# Editing a minibinder against a flavodoxin-like protein

The target is a flavodoxin-like domain-containing protein from Bacillota, or possibly one domain of it: MKSAIVYKSVGGNTKLLADIIAQQLHIKAQSLITSVDVEDVELVYVGFWTDKGECDEDVKRFLKGLHHQKIFLFGTAGFGGDKSYFQGILTRVQTYIDDTNEIVGTYMCQGKMPDSVKQRYLKMSLEKPHDEHIQQMIANFEEAVTHPDLQDLENLRSAILETVK

The starting design is a minibinder of 91 residues: NKELFDAFFDGEYAFMKAFALVDEKTPESRKEIKKNLKESFKAYDKAQKIRKKMSGAEKAEYKRRTKIFHNMFHIGKSMVKDVEKEEKAAQ

Here is the predicted structure of the unmutated complex.
């Protein structure tokens, strides 16, 4: 099956997922920095980072241009965690894909949040050193810094294998 | 549960918008901070009402997101107090 991998990444999280798919499929991933043409492709793997609870504008425009293709959606979110949270984001992104396409699989995992968010919490903790809620958010950031982790990547590989069956 | 997911998303997104503005220290940013935190608190109240009706098993499914949103709620309340103190000092 002729496939392409197209993604948009800001912090590197989604690029990491795209690179894993590229390695598994033995094809090169294409960053959506410029327009990408996939009209001759049967299965398009489309990667997004979570912007405002969905994908960013570049991914939105790309998805709206897909017709009569198979699509695998993959993405990352900084405050991820719950399966239903990821499913909610995926549902919103899928609204940009018309019904001439077939969604053959999806995957999301948590990704590392920007360092500026951590620095903002750290600044607040210096001003309010006993605020347990600020400390909990710093701890959550520290836990998330390891994502996407090895288990996330193995789960991605499994989702890709199920798609190509 | 779509209603709970929407409440988490709406509240977390509004909080992060306010959080991004805390260092700007202008009357315009303070107004925007309070506007977004009001939306975040409304979403938090909605989420708590939905969770109150859930079984223990259902609550466990959303435990991590609920804890994160709870922390945002309290930080948001602290942010409102800071903004109001700054506004009063500017009078």
């Amino acid at each position: 099956m002729k496939s392409a991998i197209v993604y948009k990444s800001v912090g590197g999280n989604t690029k990491l997922l795209a690179d894993i798919i590229a390695q598994q499929l033995h094809i090169k991933a294409q960053s959506l920095i410029t327009s990408v043409d996939v009209e001759d492709v049967e299965l398009v793997y489309v990667g997004f980072w979570t912007d405002k609870g969905e994908c960013d504008e570049d991914v939105k425009r790309f998805l709206k241009g897909l017709h009569h293709q198979k699509i695998f959606l993959f993405g990352t979110a900084g405050f991820g965690g719950d399966k239903s949270y990821f499913q909610g984001i995926l549902t919103r992104v899928q609204t940009y894909i018309d019904d001439t396409n077939e969604i053959v699989g999806t995957y999301m995992c948590q990704g590392k949040m920007p360092d500026s968010v951590k620095q903002r919490y750290l600044k607040m903790s210096l001003e309010k050193p006993h605020d347990e809620h600020i400390q909990q958010m710093i701890a959550n950031f520290e836990e998330a810094v390891t994502h996407p982790d090895l288990q996330d990547l193995e789960n991605l590989r499994s989702a890709i294998l199920e798609t190509v069956k | 549960n779509k209603e709970l997911f929407d409440a988490f998303f709406d509240g977390e997104y509004a909080f992060m918008k306010a959080f991004a503005l805390v260092d700007e220290k202008t009357p315009e940013s303070r107004k925007e901070i309070k506007k977004n935190l009001k939306e975040s608190f409304k979403a938090y109240d909605k989420a708590q009402k939905i969770r109150k009706k859930m079984s223990g098993a259902e609550k466990a499914e959303y435990k991590r997101r609920t804890k994160i949103f709870h922390n945002m709620f309290h930080i948001g309340k602290s942010m409102v107090k800071d903004v109001e103190k700054e506004e009063k000092a500017a009078q």

The binder meets the target mainly through its first and third helices. Helix 1 runs from target Gly88, Ile89 and Arg92, past the Lys52–Gly53 loop, to Val117, Arg120, Tyr121 and Met124. Helix 3 covers the target's loop from Phe79 to Asp82 and a helical patch around His133 and Met137.

All structures and outcomes described here are predicted by a model, and none comes from an experiment. Each round edits the best design so far, called the template, and is compared with it.

## Round 1: F5N

Replacing Phe5 in binder helix 1 with asparagine leaves predicted binding about the same. The phenyl ring rests on target Gly88 and Ile89, whereas the amide hydrogen-bonds to the backbone of target Ser84. Binder Glu12 also gains contact with target Phe79 and a hydrogen bond to Tyr85. These additions may simply offset the lost packing, and the template stays unchanged.

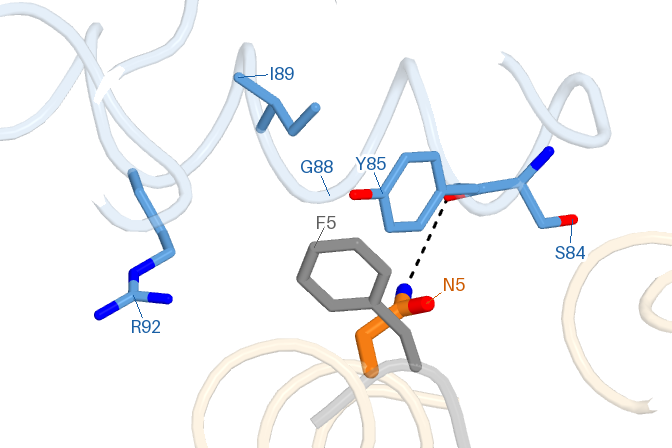
F5N near target Ser84, Tyr85, Gly88, Ile89 and Arg92, with the old side chain in gray, the new one in orange and target residues in blue. Here and below, any dashes link polar atoms that lie close in one sampled model; the text follows the consensus of the predictions, so the two can differ.

## Round 2: F9E

One turn along helix 1, F9E comes out level in the prediction. Binder Phe9 lies against target Lys52 and Gly53. Glutamate gives up the lysine contact but stays on Gly53 and hydrogen-bonds to its backbone, apparently an even trade. The edit is not kept.

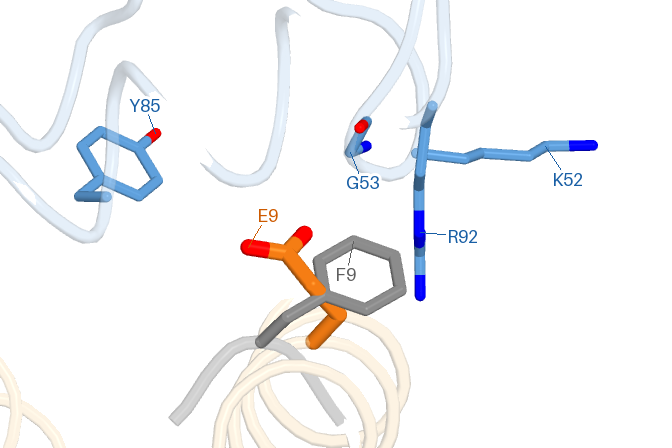
F9E beside target Lys52, Gly53, Tyr85 and Arg92.

## Round 3: F9H

Histidine at the same position also brings no predicted change. Its polar ring keeps the packing on target Lys52 and Gly53, reaches Arg92, and hydrogen-bonds to both Arg92 and the Lys52 backbone. Polar groups must shed water to form such bonds, which may cancel the benefit. Phe9 remains.

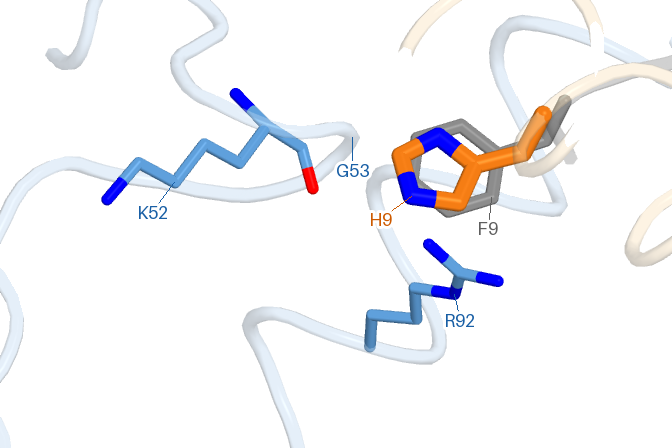
F9H with target Lys52, Gly53 and Arg92.

## Round 4: D23S

D23S, in the loop after binder helix 1, is expected to leave affinity much as it is. Asp23 forms a salt bridge with target Lys123, which the short, neutral serine hardly reaches. Binder Val22 also loses contact with target Arg120. These interactions seem to contribute little, as is common for exposed salt bridges. The template keeps Asp23.

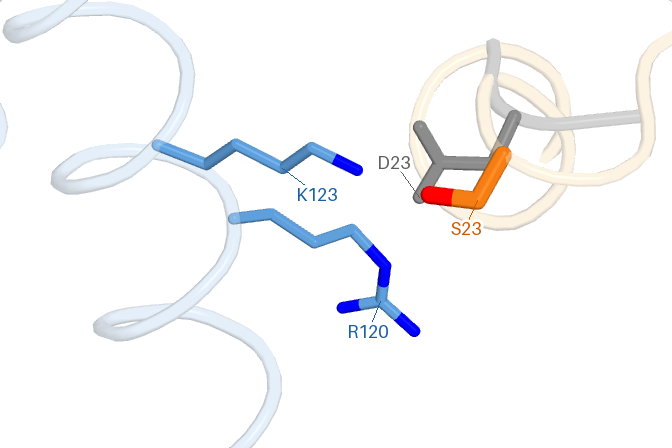
D23S near target Arg120 and Lys123.

## Round 5: F19W

Enlarging Phe19 in helix 1 to tryptophan gives a predicted loss. The phenyl ring sits among target Arg120, Tyr121 and Met124, whose side chains offer it nonpolar surface. The variant cannot be placed reliably on the target, so its contacts are unknown. The indole may be too bulky for this space, and Phe19 stays.

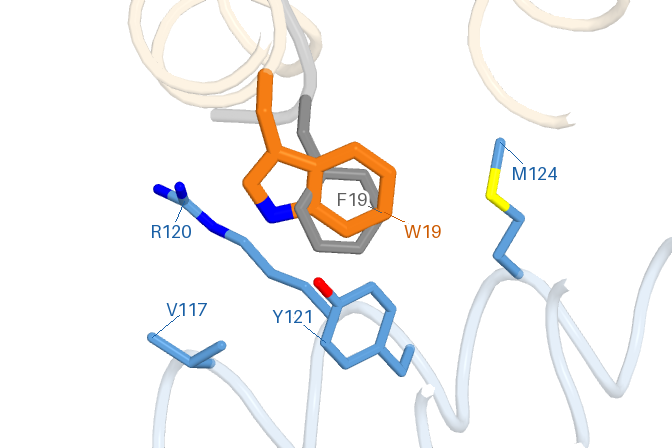
F19W with target Val117, Arg120, Tyr121 and Met124.

## Round 6: N71Y

With N71Y in helix 3, the design is less likely to bind, by the model. Binder Asn71 hydrogen-bonds to target His133 and fits against His133, Gln136 and Met137. No trustworthy arrangement emerges for the tyrosine variant. Perhaps a large ring cannot match the compact amide's combination of fit and hydrogen bonding. The edit is dropped.

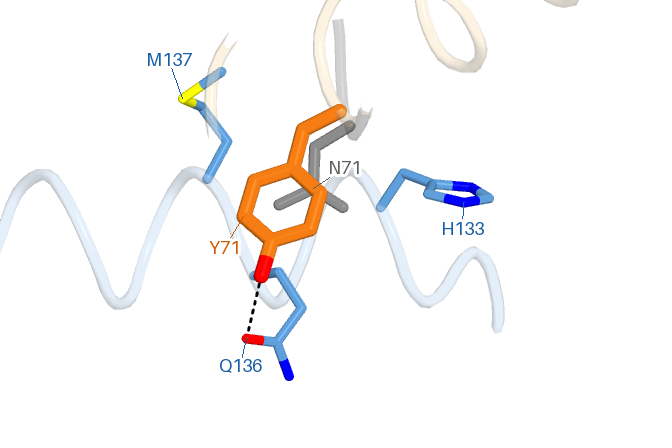
N71Y with target His133, Gln136 and Met137.

## Round 7: Y13H and R65M

Y13H in helix 1 and R65M in helix 3 together come out ahead in the prediction. Binder His13 leans on target Lys52, as the tyrosine does. At binder position 65, methionine gives up arginine's hydrogen bonds to the backbone of target Phe79 and Gly80, along with its packing on Phe79. It keeps the contact with target Tyr85 and the hydrogen bond from its own backbone to target Asp82. Elsewhere, binder Glu12 now touches target Phe79, and binder Phe19 reaches target Val117.

An uncharged, flexible side chain may suit this aromatic patch better than arginine, but neither edit is tested alone, so neither can take the credit. Both enter the template.

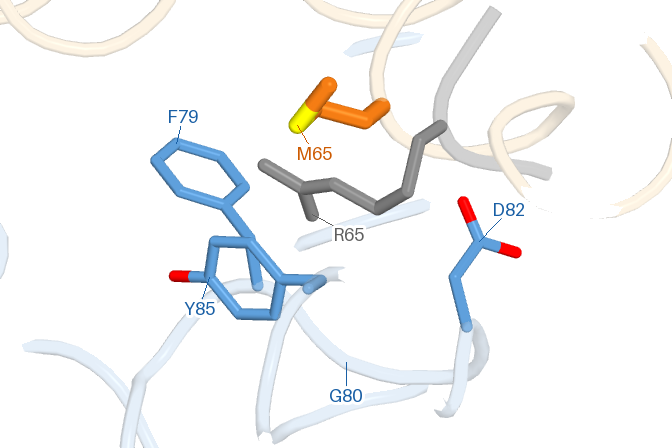
R65M among target Phe79, Gly80, Asp82 and Tyr85.

## Round 8: R64K

Exchanging Arg64 in helix 3 for lysine makes no appreciable difference to predicted binding. Lysine loses the hydrogen bonds to target Gly80 and Asp82, yet preserves the packing on Gly80 and Gly81 and the salt bridge with Glu143. A long, positively charged side chain may be all this spot needs. Arg64 is retained.

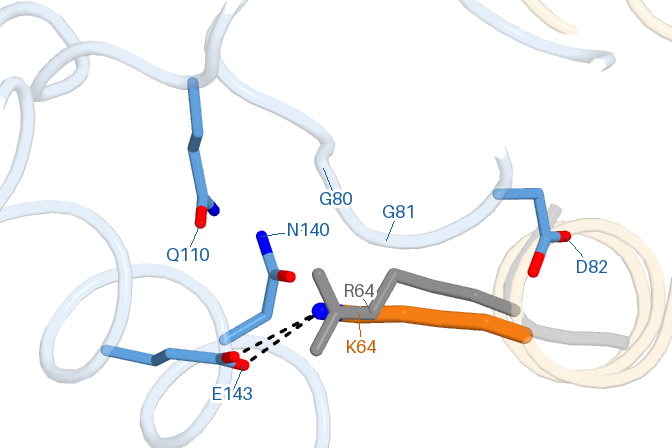
R64K near target Gly80, Gly81, Asp82, Gln110, Asn140 and Glu143.

## Round 9: F5N

On the template carrying His13 and Met65, F5N produces a large predicted gain. Binder Phe5 here lies on target Tyr85 and Gly88, while asparagine only grazes these residues and Ser84. The new contacts come from its neighbors: binder Phe9 settles on target Gly88, and binder Glu12 both packs against target Tyr85 and hydrogen-bonds to it. Binder Asp82 no longer sits close to the like charge of target Glu127, and the backbone of binder Glu61 loses a hydrogen bond to target Ser84.

Removing the ring may let helix 1 seat better around target Tyr85. The Glu12 hydrogen bond is unlikely to be the whole reason, since it also appears in round 1, where the same edit is neutral. An edit's value can depend on the rest of the sequence. Asn5 is carried forward.

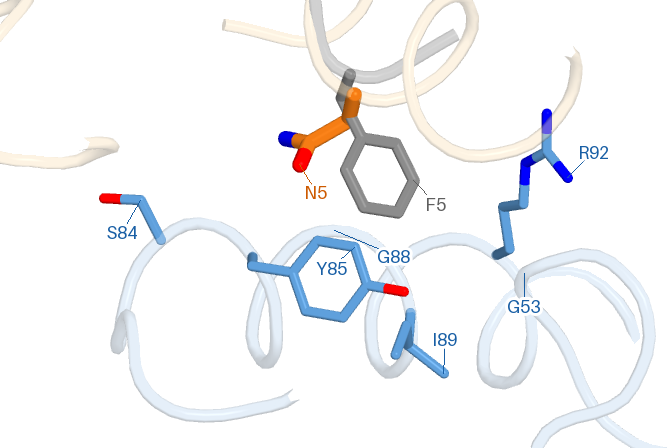
F5N with target Gly53, Ser84, Tyr85, Gly88, Ile89 and Arg92.

## Round 10: E61H

E61H, in helix 3, is expected to reduce affinity. The side chain of binder Glu61 hydrogen-bonds to target Ser84, whereas histidine makes only glancing contact with target Asp82 and Ser84. Binder Glu12 also stops packing against target Tyr85. The ring probably cannot put an acceptor where the flexible glutamate does, and the edit is discarded.

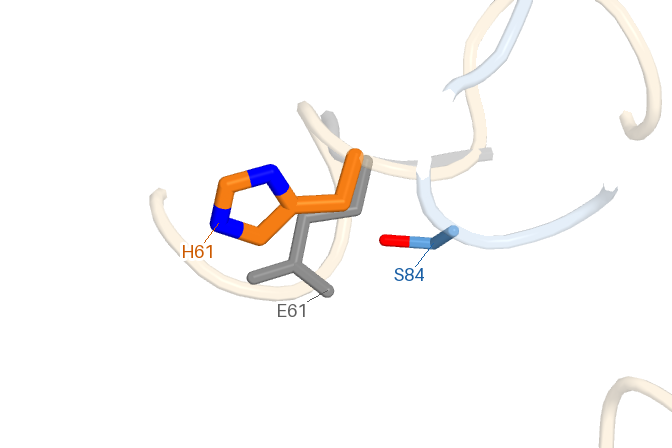
E61H beside target Ser84.

## Round 11: E61D

Aspartate at position 61 falls behind in the prediction too. It keeps the negative charge but is one methylene shorter, scarcely meeting target Asp82 and Ser84, and the hydrogen bond disappears. Taken with round 10, this suggests that reach matters and that charge alone is not enough. Glu61 stays.

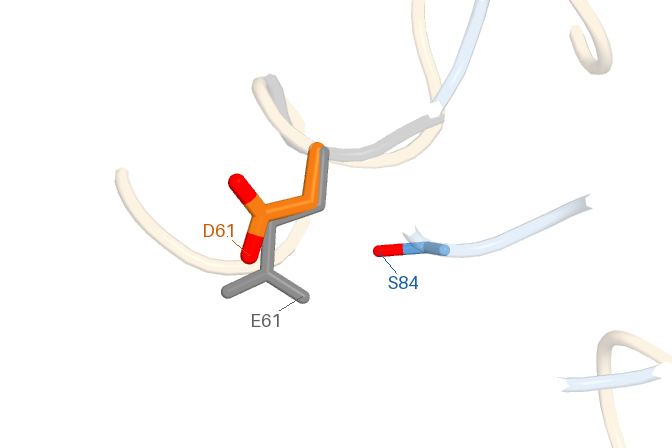
E61D beside target Ser84.

## Round 12: F15Y

Adding a hydroxyl to Phe15 in helix 1 makes the design more likely to bind, by the model. Phenylalanine only brushes target Tyr121, while tyrosine hydrogen-bonds to it and packs against it. The gain plausibly comes from giving an underused ring a polar partner without sacrificing other contacts. Tyr15 joins the template.

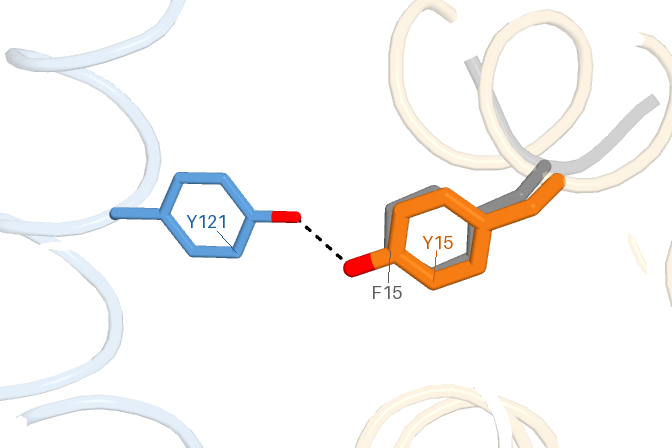
F15Y next to target Tyr121.

## Round 13: Y62F

Removing the hydroxyl from Tyr62 in helix 3 is neutral in the prediction. Either ring rests on target Ser84, so this hydroxyl appears dispensable. The template keeps Tyr62.

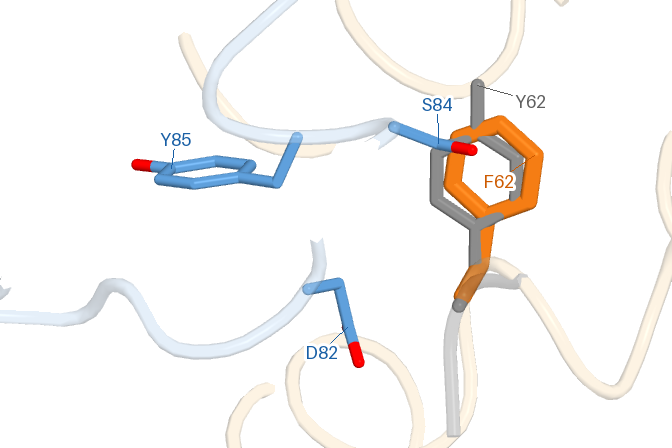
Y62F near target Asp82, Ser84 and Tyr85.

## Round 14: H13D

With H13D in helix 1, expected affinity is about the same. Aspartate lies against target Lys52 just as histidine does, forming no salt bridge despite the opposite charges. Binder Lys17 also comes close to that lysine, and the repulsion may offset any attraction. His13 remains.

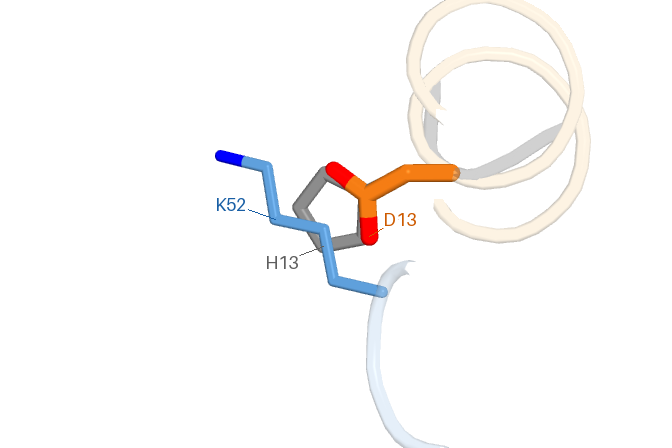
H13D beside target Lys52.

## Round 15: N5R

Putting arginine in place of Asn5 in helix 1 causes a large predicted loss. In the current template, the asparagine hydrogen-bonds to the backbone of target Ser84. Arginine instead lies on target Gly88. Binder Glu12 loses its hydrogen bond and packing with target Tyr85, and binder Tyr15 stops packing on target Tyr121, although binder Arg64 gains contact with target Gly80.

As with phenylalanine in round 9, a large residue here seems to keep helix 1 from seating well. The edit is rejected.

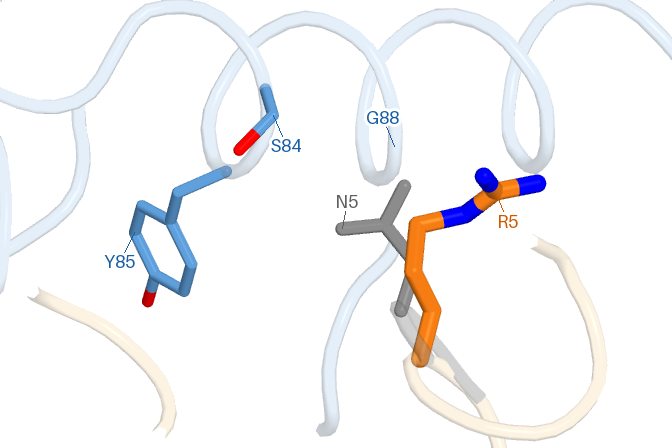
N5R near target Ser84, Tyr85 and Gly88.

## The final design

The best design is the template from round 12, which carries F5N, Y13H, F15Y and R65M. It comes out far ahead of the start in the prediction, and its interface is modelled with confidence.

Final sequence: NKELNDAFFDGEHAYMKAFALVDEKTPESRKEIKKNLKESFKAYDKAQKIRKKMSGAEKAEYKRMTKIFHNMFHIGKSMVKDVEKEEKAAQ

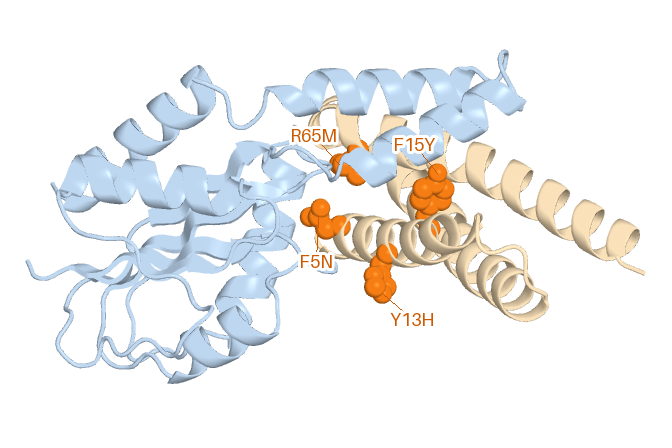
The whole final complex, with the target in pale blue, the binder in pale orange and the side chains that differ from the start as orange spheres.

## What this target wants from a binder

The predictions favor a nonpolar center shared by two helices. Binder Met16, Met65, Ile68 and Met72 gather around target Phe79, while binder Ile68, Met72 and Ile75 cover target Met137. Binder Phe8 and Phe9 meet target Tyr85, and binder Phe19 fits among target Val117, Arg120, Tyr121 and Met124. Much of this center is never edited, so its role is inferred from contacts, and Met65 is favored only as tested together with His13.

Around that center, the model prefers polar side chains of suitable length. On the binder, these are a small asparagine at position 5 (once His13 and Met65 are present), a tyrosine at 15 to pair with target Tyr121, a glutamate at 61 to reach target Ser84, and a compact amide at 71 against target His133. Binder positions 9, 13, 23, 62 and 64 tolerate the single edits tried, with no predicted gain.

The predictions argue against arginine at binder position 5, tryptophan at 19, tyrosine at 71, and histidine or aspartate at 61. They also suggest judging a new hydrogen bond by what happens to the contacts around it, since adding one does not always enhance expected affinity.